Side-chain substitutions in a minibinder for TusB

The target is the bacterial sulfurtransferase complex subunit TusB.

Target sequence: MLYLLGDKIIGSVGVSYAQMDAEAIVVLIKDGVFLDIEAFQDKKIYAMDEDVKRRGMEGRLKDKAEIIGYDKLVDLILENKVVNFV

Starting binder sequence: SPAADFYKFAASLEDQLAAEYSEKTGKNYVPDSPYIFNFVDDDDILHLKVTARIVAKENDKPIGDEIVRIIILTMDLKTLEETVEYGDIETVHN

Predicted complex (target, then binder):
Amino acid sequence: MLYLLGDKIIGSVGVSYAQMDAEAIVVLIKDGVFLDIEAFQDKKIYAMDEDVKRRGMEGRLKDKAEIIGYDKLVDLILENKVVNFV
Amino acid sequence: SPAADFYKFAASLEDQLAAEYSEKTGKNYVPDSPYIFNFVDDDDILHLKVTARIVAKENDKPIGDEIVRIIILTMDLKTLEETVEYGDIETVHN
């Protein structure tokens, strides 16, 4: 299941749900790039390039999430069942 | 891809709203943190619901004026037909 995490409040609930899903794929978008992702480092984590750059989060997410563009994001959305925590 | 370009357009809508309202009002509106709710339905339609939120600032501080707009976008993934529906402007003064 693909978990879209879009802010620090609703996205924090999404972190908890993703931790319980062994097959979780996580995508951080918008303010979701600020989430504390230490709790689910065993999951595949992506972050949107434009959102990371705009918020200066490149250094903090390096080695913790794969930075992706819109083409990869759409591929993930089409290949998975999406759950929105935005 | 067309779907990726469409998503990128949706993600830009808050910046466009901020620019429009800064020009109209003479205030400095900036994006605050838009939400994009998205799913693909059983008919292979991509749905994007953008909650665009812009906040007026002076000297890097909010002055209480806030604008919210919901924009609903669809793309038929088979035909690439697109729709964009702009919701009403909601103004708030805090």

Every structure and binding change described here is a computed prediction, not a laboratory measurement.

1. The binder's Asn38 hydrogen-bonds to TusB's Asn84 through both backbone and side chain. Does Asn38→Ala leave predicted binding better or worse? Neither: it looks about equal, so the starting design remains the current lead. Alanine keeps the backbone bond and rests against the target's Ile77, which suggests that the side-chain bond is dispensable or that the new nonpolar contact makes up for it.

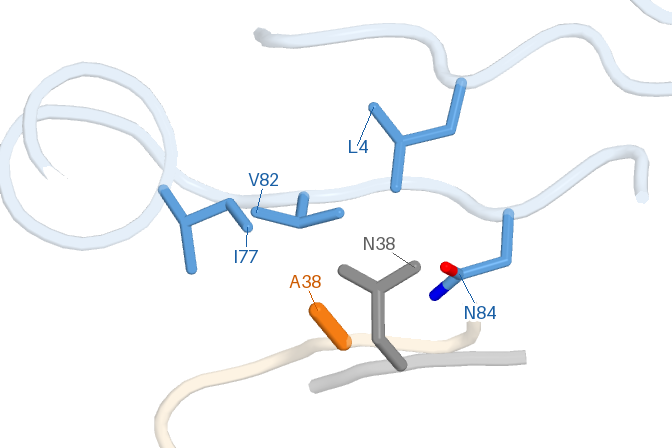
Asn38→Ala, with the old side chain in gray, the new one in orange, and the target's Leu4, Ile77, Val82 and Asn84 in blue. In every panel, a dashed line is a polar contact in that particular model; the description keeps to bonds found in a majority of the models.

2. Tyr7, in the binder's first helix, lies against TusB's Tyr70, Leu73, Val74 and Ile77, while Phe37, in the binder's second strand, covers the target's Asn84 and Val86. Would Tyr7→His/Phe37→Tyr mature affinity? No, predicted affinity erodes, and the pair is dropped. The candidate cannot be placed reliably on the target. Both substitutions make a packing side chain more polar, so either could be responsible.

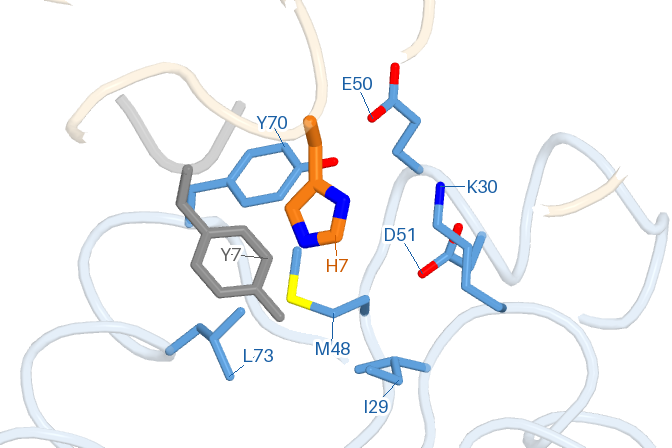
Tyr7→His, overlaid on the earlier design's pose, with the target's Ile29, Lys30, Met48, Glu50, Asp51, Tyr70 and Leu73.

3. Ala4, in the binder's first helix, sits against TusB's Tyr70 and Asp71. Is binding diminished by Ala4→Met? Yes, modelled binding is diminished, and alanine stays. No dependable binding pose emerges, but a long side chain may simply not fit where the binder and target helices meet.

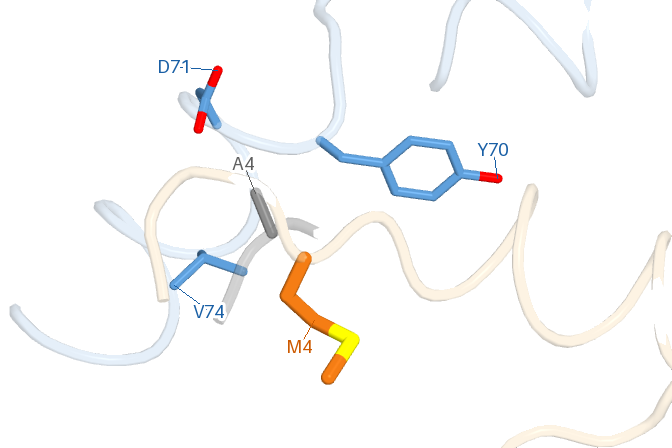
Ala4→Met, overlaid on the earlier design's pose, with the target's Tyr70, Asp71 and Val74.

4. The binder's loop residue Ser33 has no steady target contact, while its strand residues Tyr35 and Asn38 meet TusB's Val86 and Asn84, respectively. Does Ser33→Gly/Tyr35→Ser/Asn38→Ala make a better binder? Yes, a far better one by prediction, and it becomes the current lead. The pose shifts, and TusB's Lys30 gains a backbone hydrogen bond from the binder's Gly33, contact with Ser35 and a salt bridge with Asp32, although the binder's like-charged Arg53 is also near. The binder's Ala38 touches TusB's Ile77 and keeps its backbone bond, while Asp15 loses a salt bridge to TusB's Arg54. Since Asn38→Ala alone is neutral, the gain probably needs at least one of the other substitutions, perhaps to let the loop settle around the target's lysine.

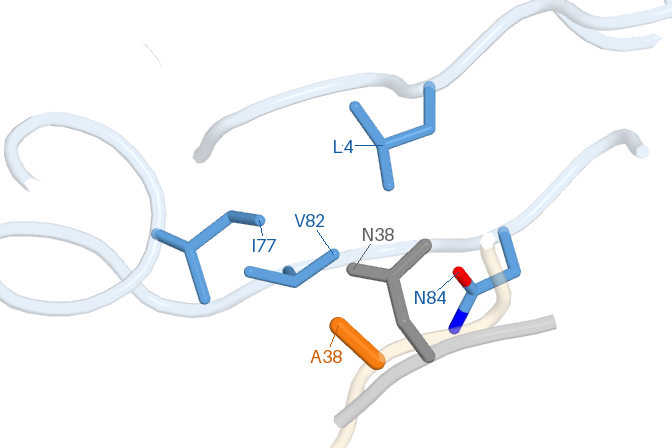
Asn38→Ala in this candidate, with the target's Leu4, Ile77, Val82 and Asn84.

5. Asp5, in the binder's first helix, makes no lasting contact with TusB. Does Asp5→Ile help, hurt or do nothing? It helps predicted binding and joins the current lead. Isoleucine makes no lasting contact either, but the binder's Pro2 now reaches TusB's Leu78, and the binder's Phe6 meets TusB's Leu73 and Val74. The effect appears indirect, possibly because aspartate is a poor helix former and replacing it changes how the helix sits.

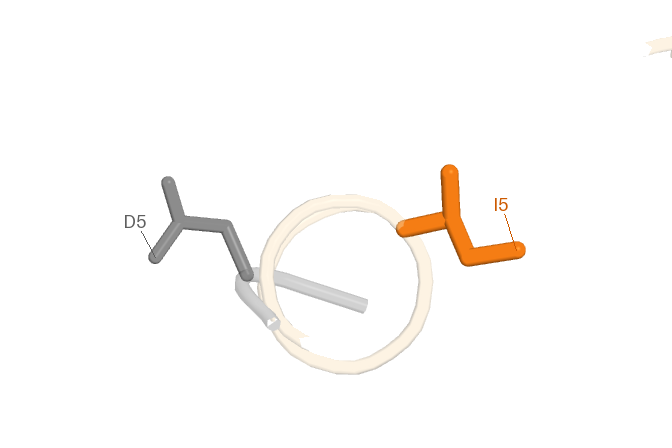
Asp5→Ile, with the old binder overlaid on the new pose and no target residue close enough to draw.

6. Asp76 and Glu90, in the binder's fourth and sixth strands, have no steady partners on TusB. Is predicted binding better or worse with Asp76→Asn/Glu90→Val? It is about the same, and the pair is not kept. The new residues do not engage the target either, which probably explains the flat result. Elsewhere, the binder's Asp32 gains a salt bridge to TusB's Arg55, and the binder's Val40 leaves TusB's Leu78.

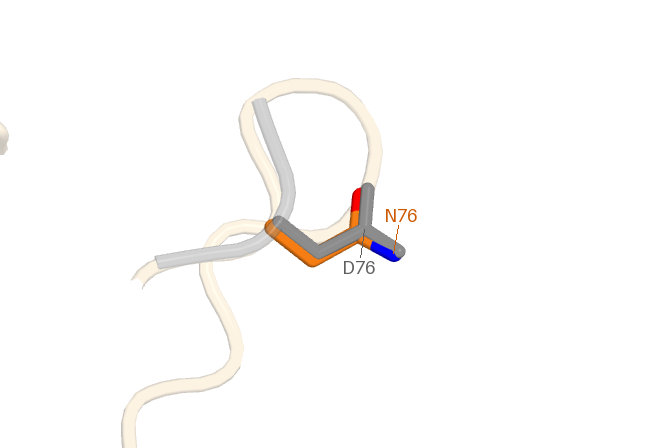
Asp76→Asn, with no target residue close enough to draw.

7. The binder's Pro31 grazes TusB's Arg54. In the binder's second strand, Ile36 lightly brushes TusB's Leu4, Ile29, Tyr70, Leu73, Asn84 and Val86, and neighboring Phe37 lies over that same Asn84 and Val86. Would Pro31→Val/Ile36→Lys/Phe37→Tyr count as affinity maturation? No, predicted affinity erodes sharply, and the current lead stands. In a shifted pose, Val31 has no steady contact, Tyr37 retains only the target's Asn84, and Lys36 lands near the target's Lys30. Putting a positive charge beside another, at a largely nonpolar patch, is a plausible cost, though no substitution is isolated here.

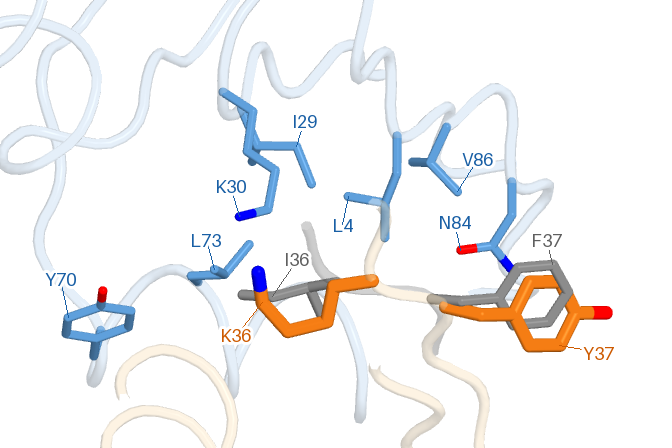
Ile36→Lys/Phe37→Tyr, with the target's Leu4, Ile29, Lys30, Tyr70, Leu73, Asn84 and Val86.

8. The binder's Ile36 only skims that patch of TusB. Does Ile36→Met diminish binding? Yes, computed binding weakens, so isoleucine stays. Methionine settles against the target's Leu73, but the binder's Phe6 loses that same partner, and the binder's Ala10 and Ala11 leave TusB's Tyr70. The longer side chain may crowd the binder's helix, suggesting that shape matters here as well as hydrophobicity.

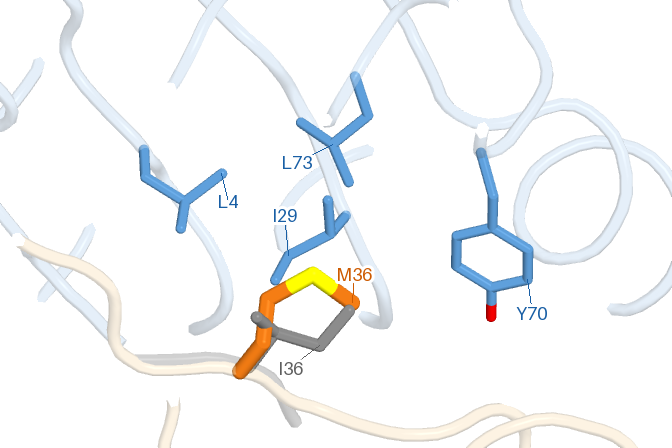
Ile36→Met, with the target's Leu4, Ile29, Tyr70 and Leu73.

9. The ring of the binder's Phe37 spans TusB's Asn84 and Val86. Does Phe37→Gln improve the binder? No, it is predicted to be far worse and is discarded. Glutamine reaches the same target residues, while the binder's Phe6 loses touch with TusB's Leu73 and Ile77. A flexible polar amide is probably a poor stand-in for a broad nonpolar ring, even with the same neighbors.

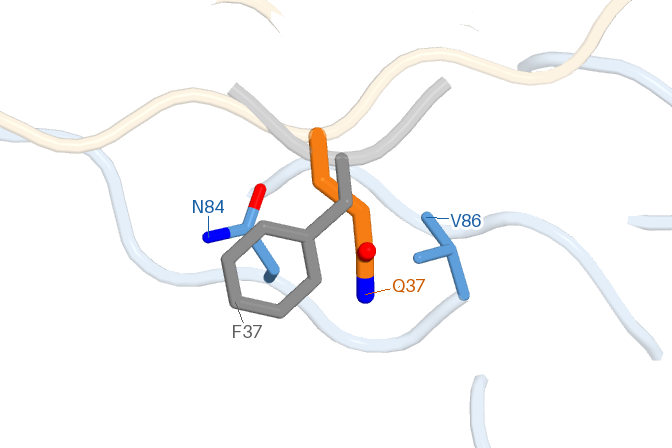
Phe37→Gln, with the target's Asn84 and Val86.

10. The binder's loop residue Pro34 just grazes TusB's Lys30 and Tyr70, and its strand residue Val40 leans on TusB's Leu78. Is Pro34→Gly/Val40→Glu helpful, harmful or neutral? It helps modelled binding, and this candidate becomes the current lead. Gly34 lightly contacts the target's Gly6 and Lys30, and Glu40 still meets the target's Leu78. The pose shifts: the binder's Ser1 regains a backbone hydrogen bond to TusB's Asp71, and the binder's Ala4 nestles against Asp71 and Val74, while the binder's Pro2 and Phe6 give up contacts. A more flexible loop may allow this reseating, but the two substitutions cannot be judged separately.

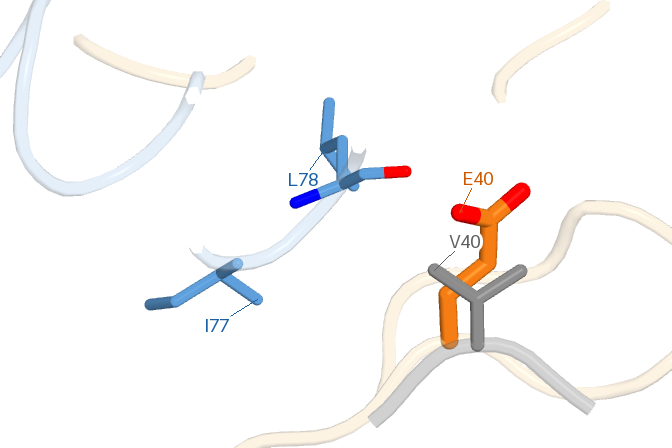
Val40→Glu, with the target's Ile77 and Leu78.

11. The binder's Gly33 now skims TusB's Asp31, and its Ala38 holds the backbone bond to TusB's Asn84. Does Gly33→Tyr/Ala38→Glu leave binding better or worse? Far worse, according to the prediction, so neither is kept. Tyr33 makes the same faint contact, and Glu38 keeps the bond while touching the target's Ile77. However, the binder's Ala4 and Glu40 lose TusB's Val74 and Leu78, respectively. The cost could come from a charge against a nonpolar surface, lost loop flexibility, or both.

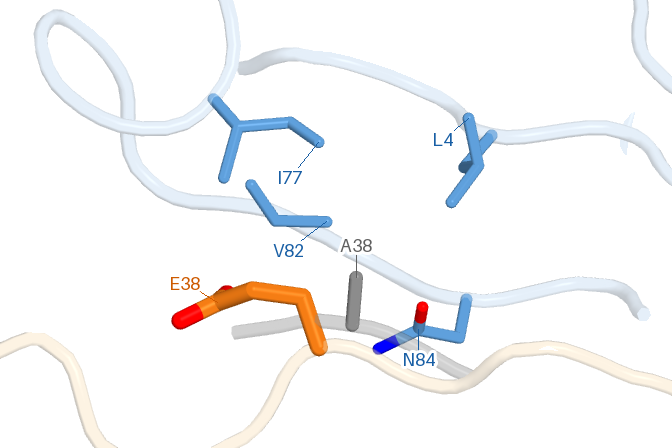
Ala38→Glu, with the target's Leu4, Ile77, Val82 and Asn84.

12. In the current lead, the helix residue Asp15 again forms a salt bridge with TusB's Arg54, close to the target's like-charged Glu50. Would Asp15→Glu mature affinity? No, expected affinity declines, and aspartate stays. Glutamate preserves the bridge and is no longer close to Glu50, so the local contacts do not explain the result. The extra length may nudge the helix, since the binder's Ala4 loses TusB's Val74.

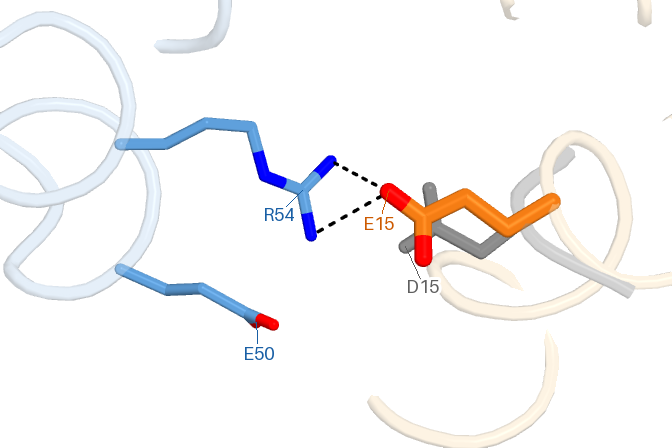
Asp15→Glu, with the target's Glu50 and Arg54.

13. The binder's Ala4 fits against TusB's Asp71 and Val74, while Pro31, in the binder's first strand, brushes TusB's Arg54. Is binding diminished with Ala4→Trp/Pro31→Trp? Yes, predicted binding falls greatly, and the candidate is set aside. The binder adopts a different pose, with Trp4 on the target's Met20 and Asp21, and Trp31 on the target's Leu78, Glu79, Asn80 and Lys81. Together with Ala4→Met, this suggests little room at position 4, although Trp31 may contribute too.

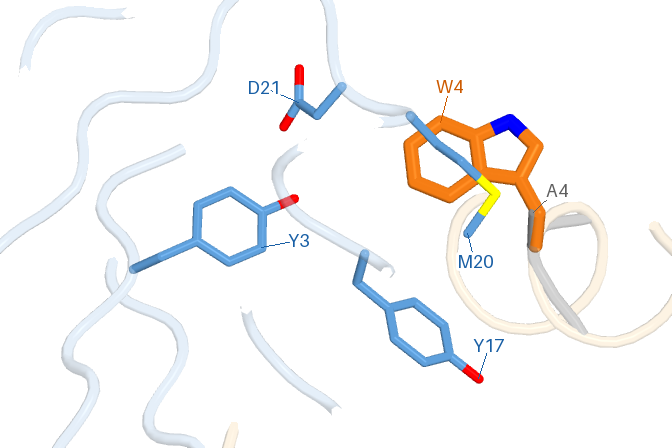
Ala4→Trp, with the old binder overlaid on the new pose, beside the target's Tyr3, Tyr17, Met20 and Asp21.

14. The binder's Ser1 makes a backbone bond to TusB's Asp71, its Tyr7 lies across TusB's Tyr70, Leu73, Val74 and Ile77, and its Ser35 touches TusB's Val86. Does Ser1→Asn/Tyr7→Leu/Ser35→Tyr make a better binder? No, a much worse one is predicted, and the current lead holds. Asn1 only brushes the target's Asp71, Val74 and Asp75, Leu7 falls short of the target's Ile77, and Tyr35 gains no new partner. The missing bond and reduced helix coverage are plausible causes, but their shares are unknown.

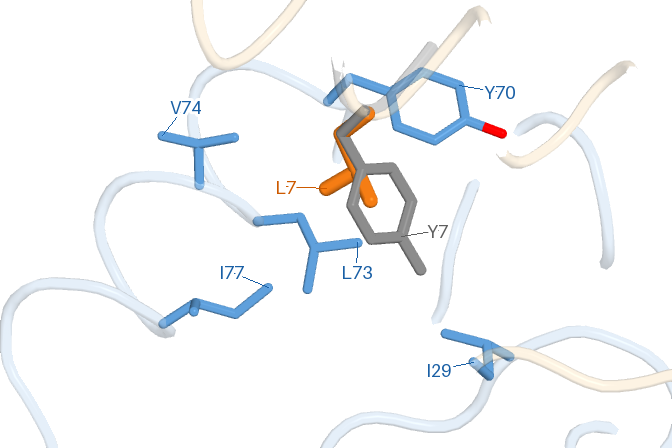
Tyr7→Leu, with the target's Ile29, Tyr70, Leu73, Val74 and Ile77.

15. The binder's Asp15, Ala38 and Glu40 engage TusB's Arg54, Asn84 and Leu78, respectively. Does Asp15→Gln/Ala38→Glu/Glu40→Met help, hurt or make no difference? It hurts predicted binding badly and is not carried forward. The pose is too uncertain for contacts to be read. Glutamine cannot form a salt bridge, and Glu38 also appears in the much weaker candidate 11, so both are suspects, without clearing Met40.

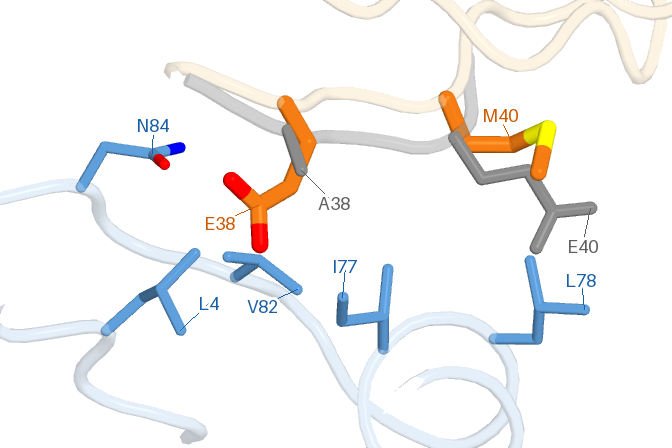
Ala38→Glu/Glu40→Met, overlaid on the earlier design's pose, with the target's Leu4, Ile77, Leu78, Val82 and Asn84.

16. The binder's Asp15 faces both attraction from TusB's Arg54 and repulsion from TusB's Glu50. Is binding better or worse with Asp15→Ile alone? Modelled binding is far worse, so aspartate remains. Isoleucine finds no steady partner, the pose shifts, and the binder's Ala4 and Ile36 lose TusB's Val74 and Lys30, respectively. The salt bridge probably anchors the helix, which fits the smaller penalty for glutamate.

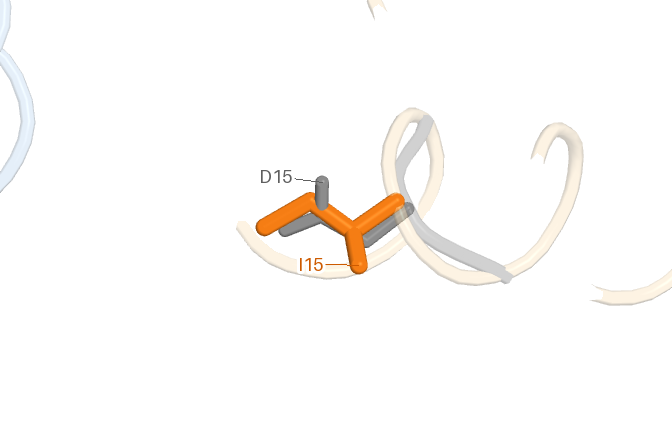
Asp15→Ile, with the old binder overlaid on the new pose and no target residue near enough to draw.

17. Along the binder's second strand, Ser35 and Phe37 touch TusB's Val86, while Phe37 and Ala38 engage TusB's Asn84. Would Ser35→Asn/Phe37→Val/Ala38→Ser be an affinity-maturing change? No, computed affinity drops steeply, and the set is rejected. No trustworthy pose is found. Losing the aromatic ring is a reasonable explanation given Phe37→Gln, though the other substitutions may add to the damage.

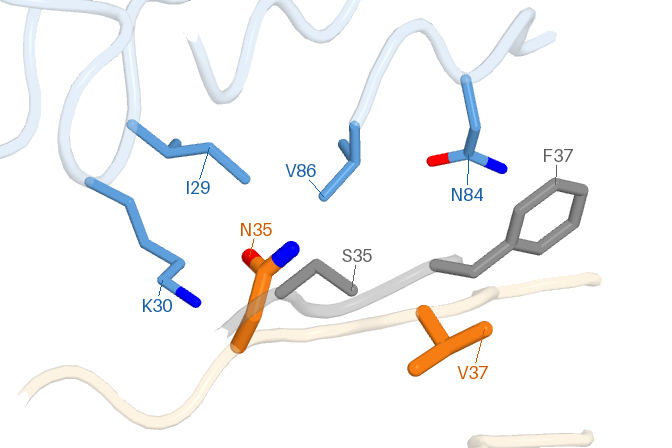
Ser35→Asn/Phe37→Val, with the target's Ile29, Lys30, Asn84 and Val86.

18. Ala3, in the binder's first helix, makes only glancing contact with TusB's Val74 and Leu78. Is binding diminished by Ala3→Met? Yes, predicted binding is greatly diminished, and alanine is kept. Without a reliable pose, contacts cannot explain the loss, but this position may be as short of space as position 4 seems to be.

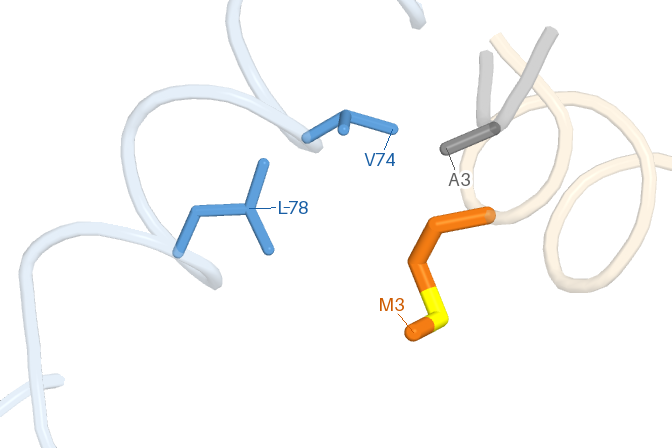
Ala3→Met, with the target's Val74 and Leu78.

The best design overall is candidate 10, which carries Asp5→Ile/Ser33→Gly/Pro34→Gly/Tyr35→Ser/Asn38→Ala/Val40→Glu. Its interface is modelled with confidence, and it ranks far above the start in predicted binding.

Final binder sequence: SPAAIFYKFAASLEDQLAAEYSEKTGKNYVPDGGSIFAFEDDDDILHLKVTARIVAKENDKPIGDEIVRIIILTMDLKTLEETVEYGDIETVHN

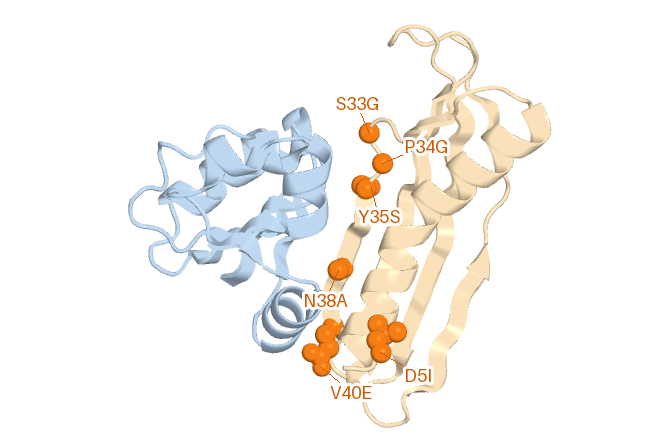
The whole final complex, with the target in pale blue, the binder in pale orange, and side chains that differ from the start as orange spheres.

Against TusB, the predictions favor a binder helix lying close along the target's helical surface from Tyr70 to Leu78. That means small residues at binder positions 3 and 4 and a broad aromatic side chain at Tyr7, though its replacements appear only in combinations. The binder's Lys8 and Ala11 add contact with TusB's Tyr70, and isoleucine is preferred to aspartate at position 5, apparently indirectly. Farther along, the binder's Glu14 pairs with TusB's Lys30, and position 15 does best with a short acidic side chain facing TusB's Arg54.

On the binder's second strand, the predictions favor isoleucine at 36, phenylalanine at 37 over TusB's Asn84 and Val86, and a backbone hydrogen bond to that Asn84 from position 38, where alanine suffices. Glycines at 33 and 34, serine at 35 and glutamate at 40 are supported only as parts of combined changes. The predictions argue against adding bulk at the start of the helix, lengthening or removing the acid at 15, giving up the ring at 37 and, more tentatively, placing a charge at 36 or 38.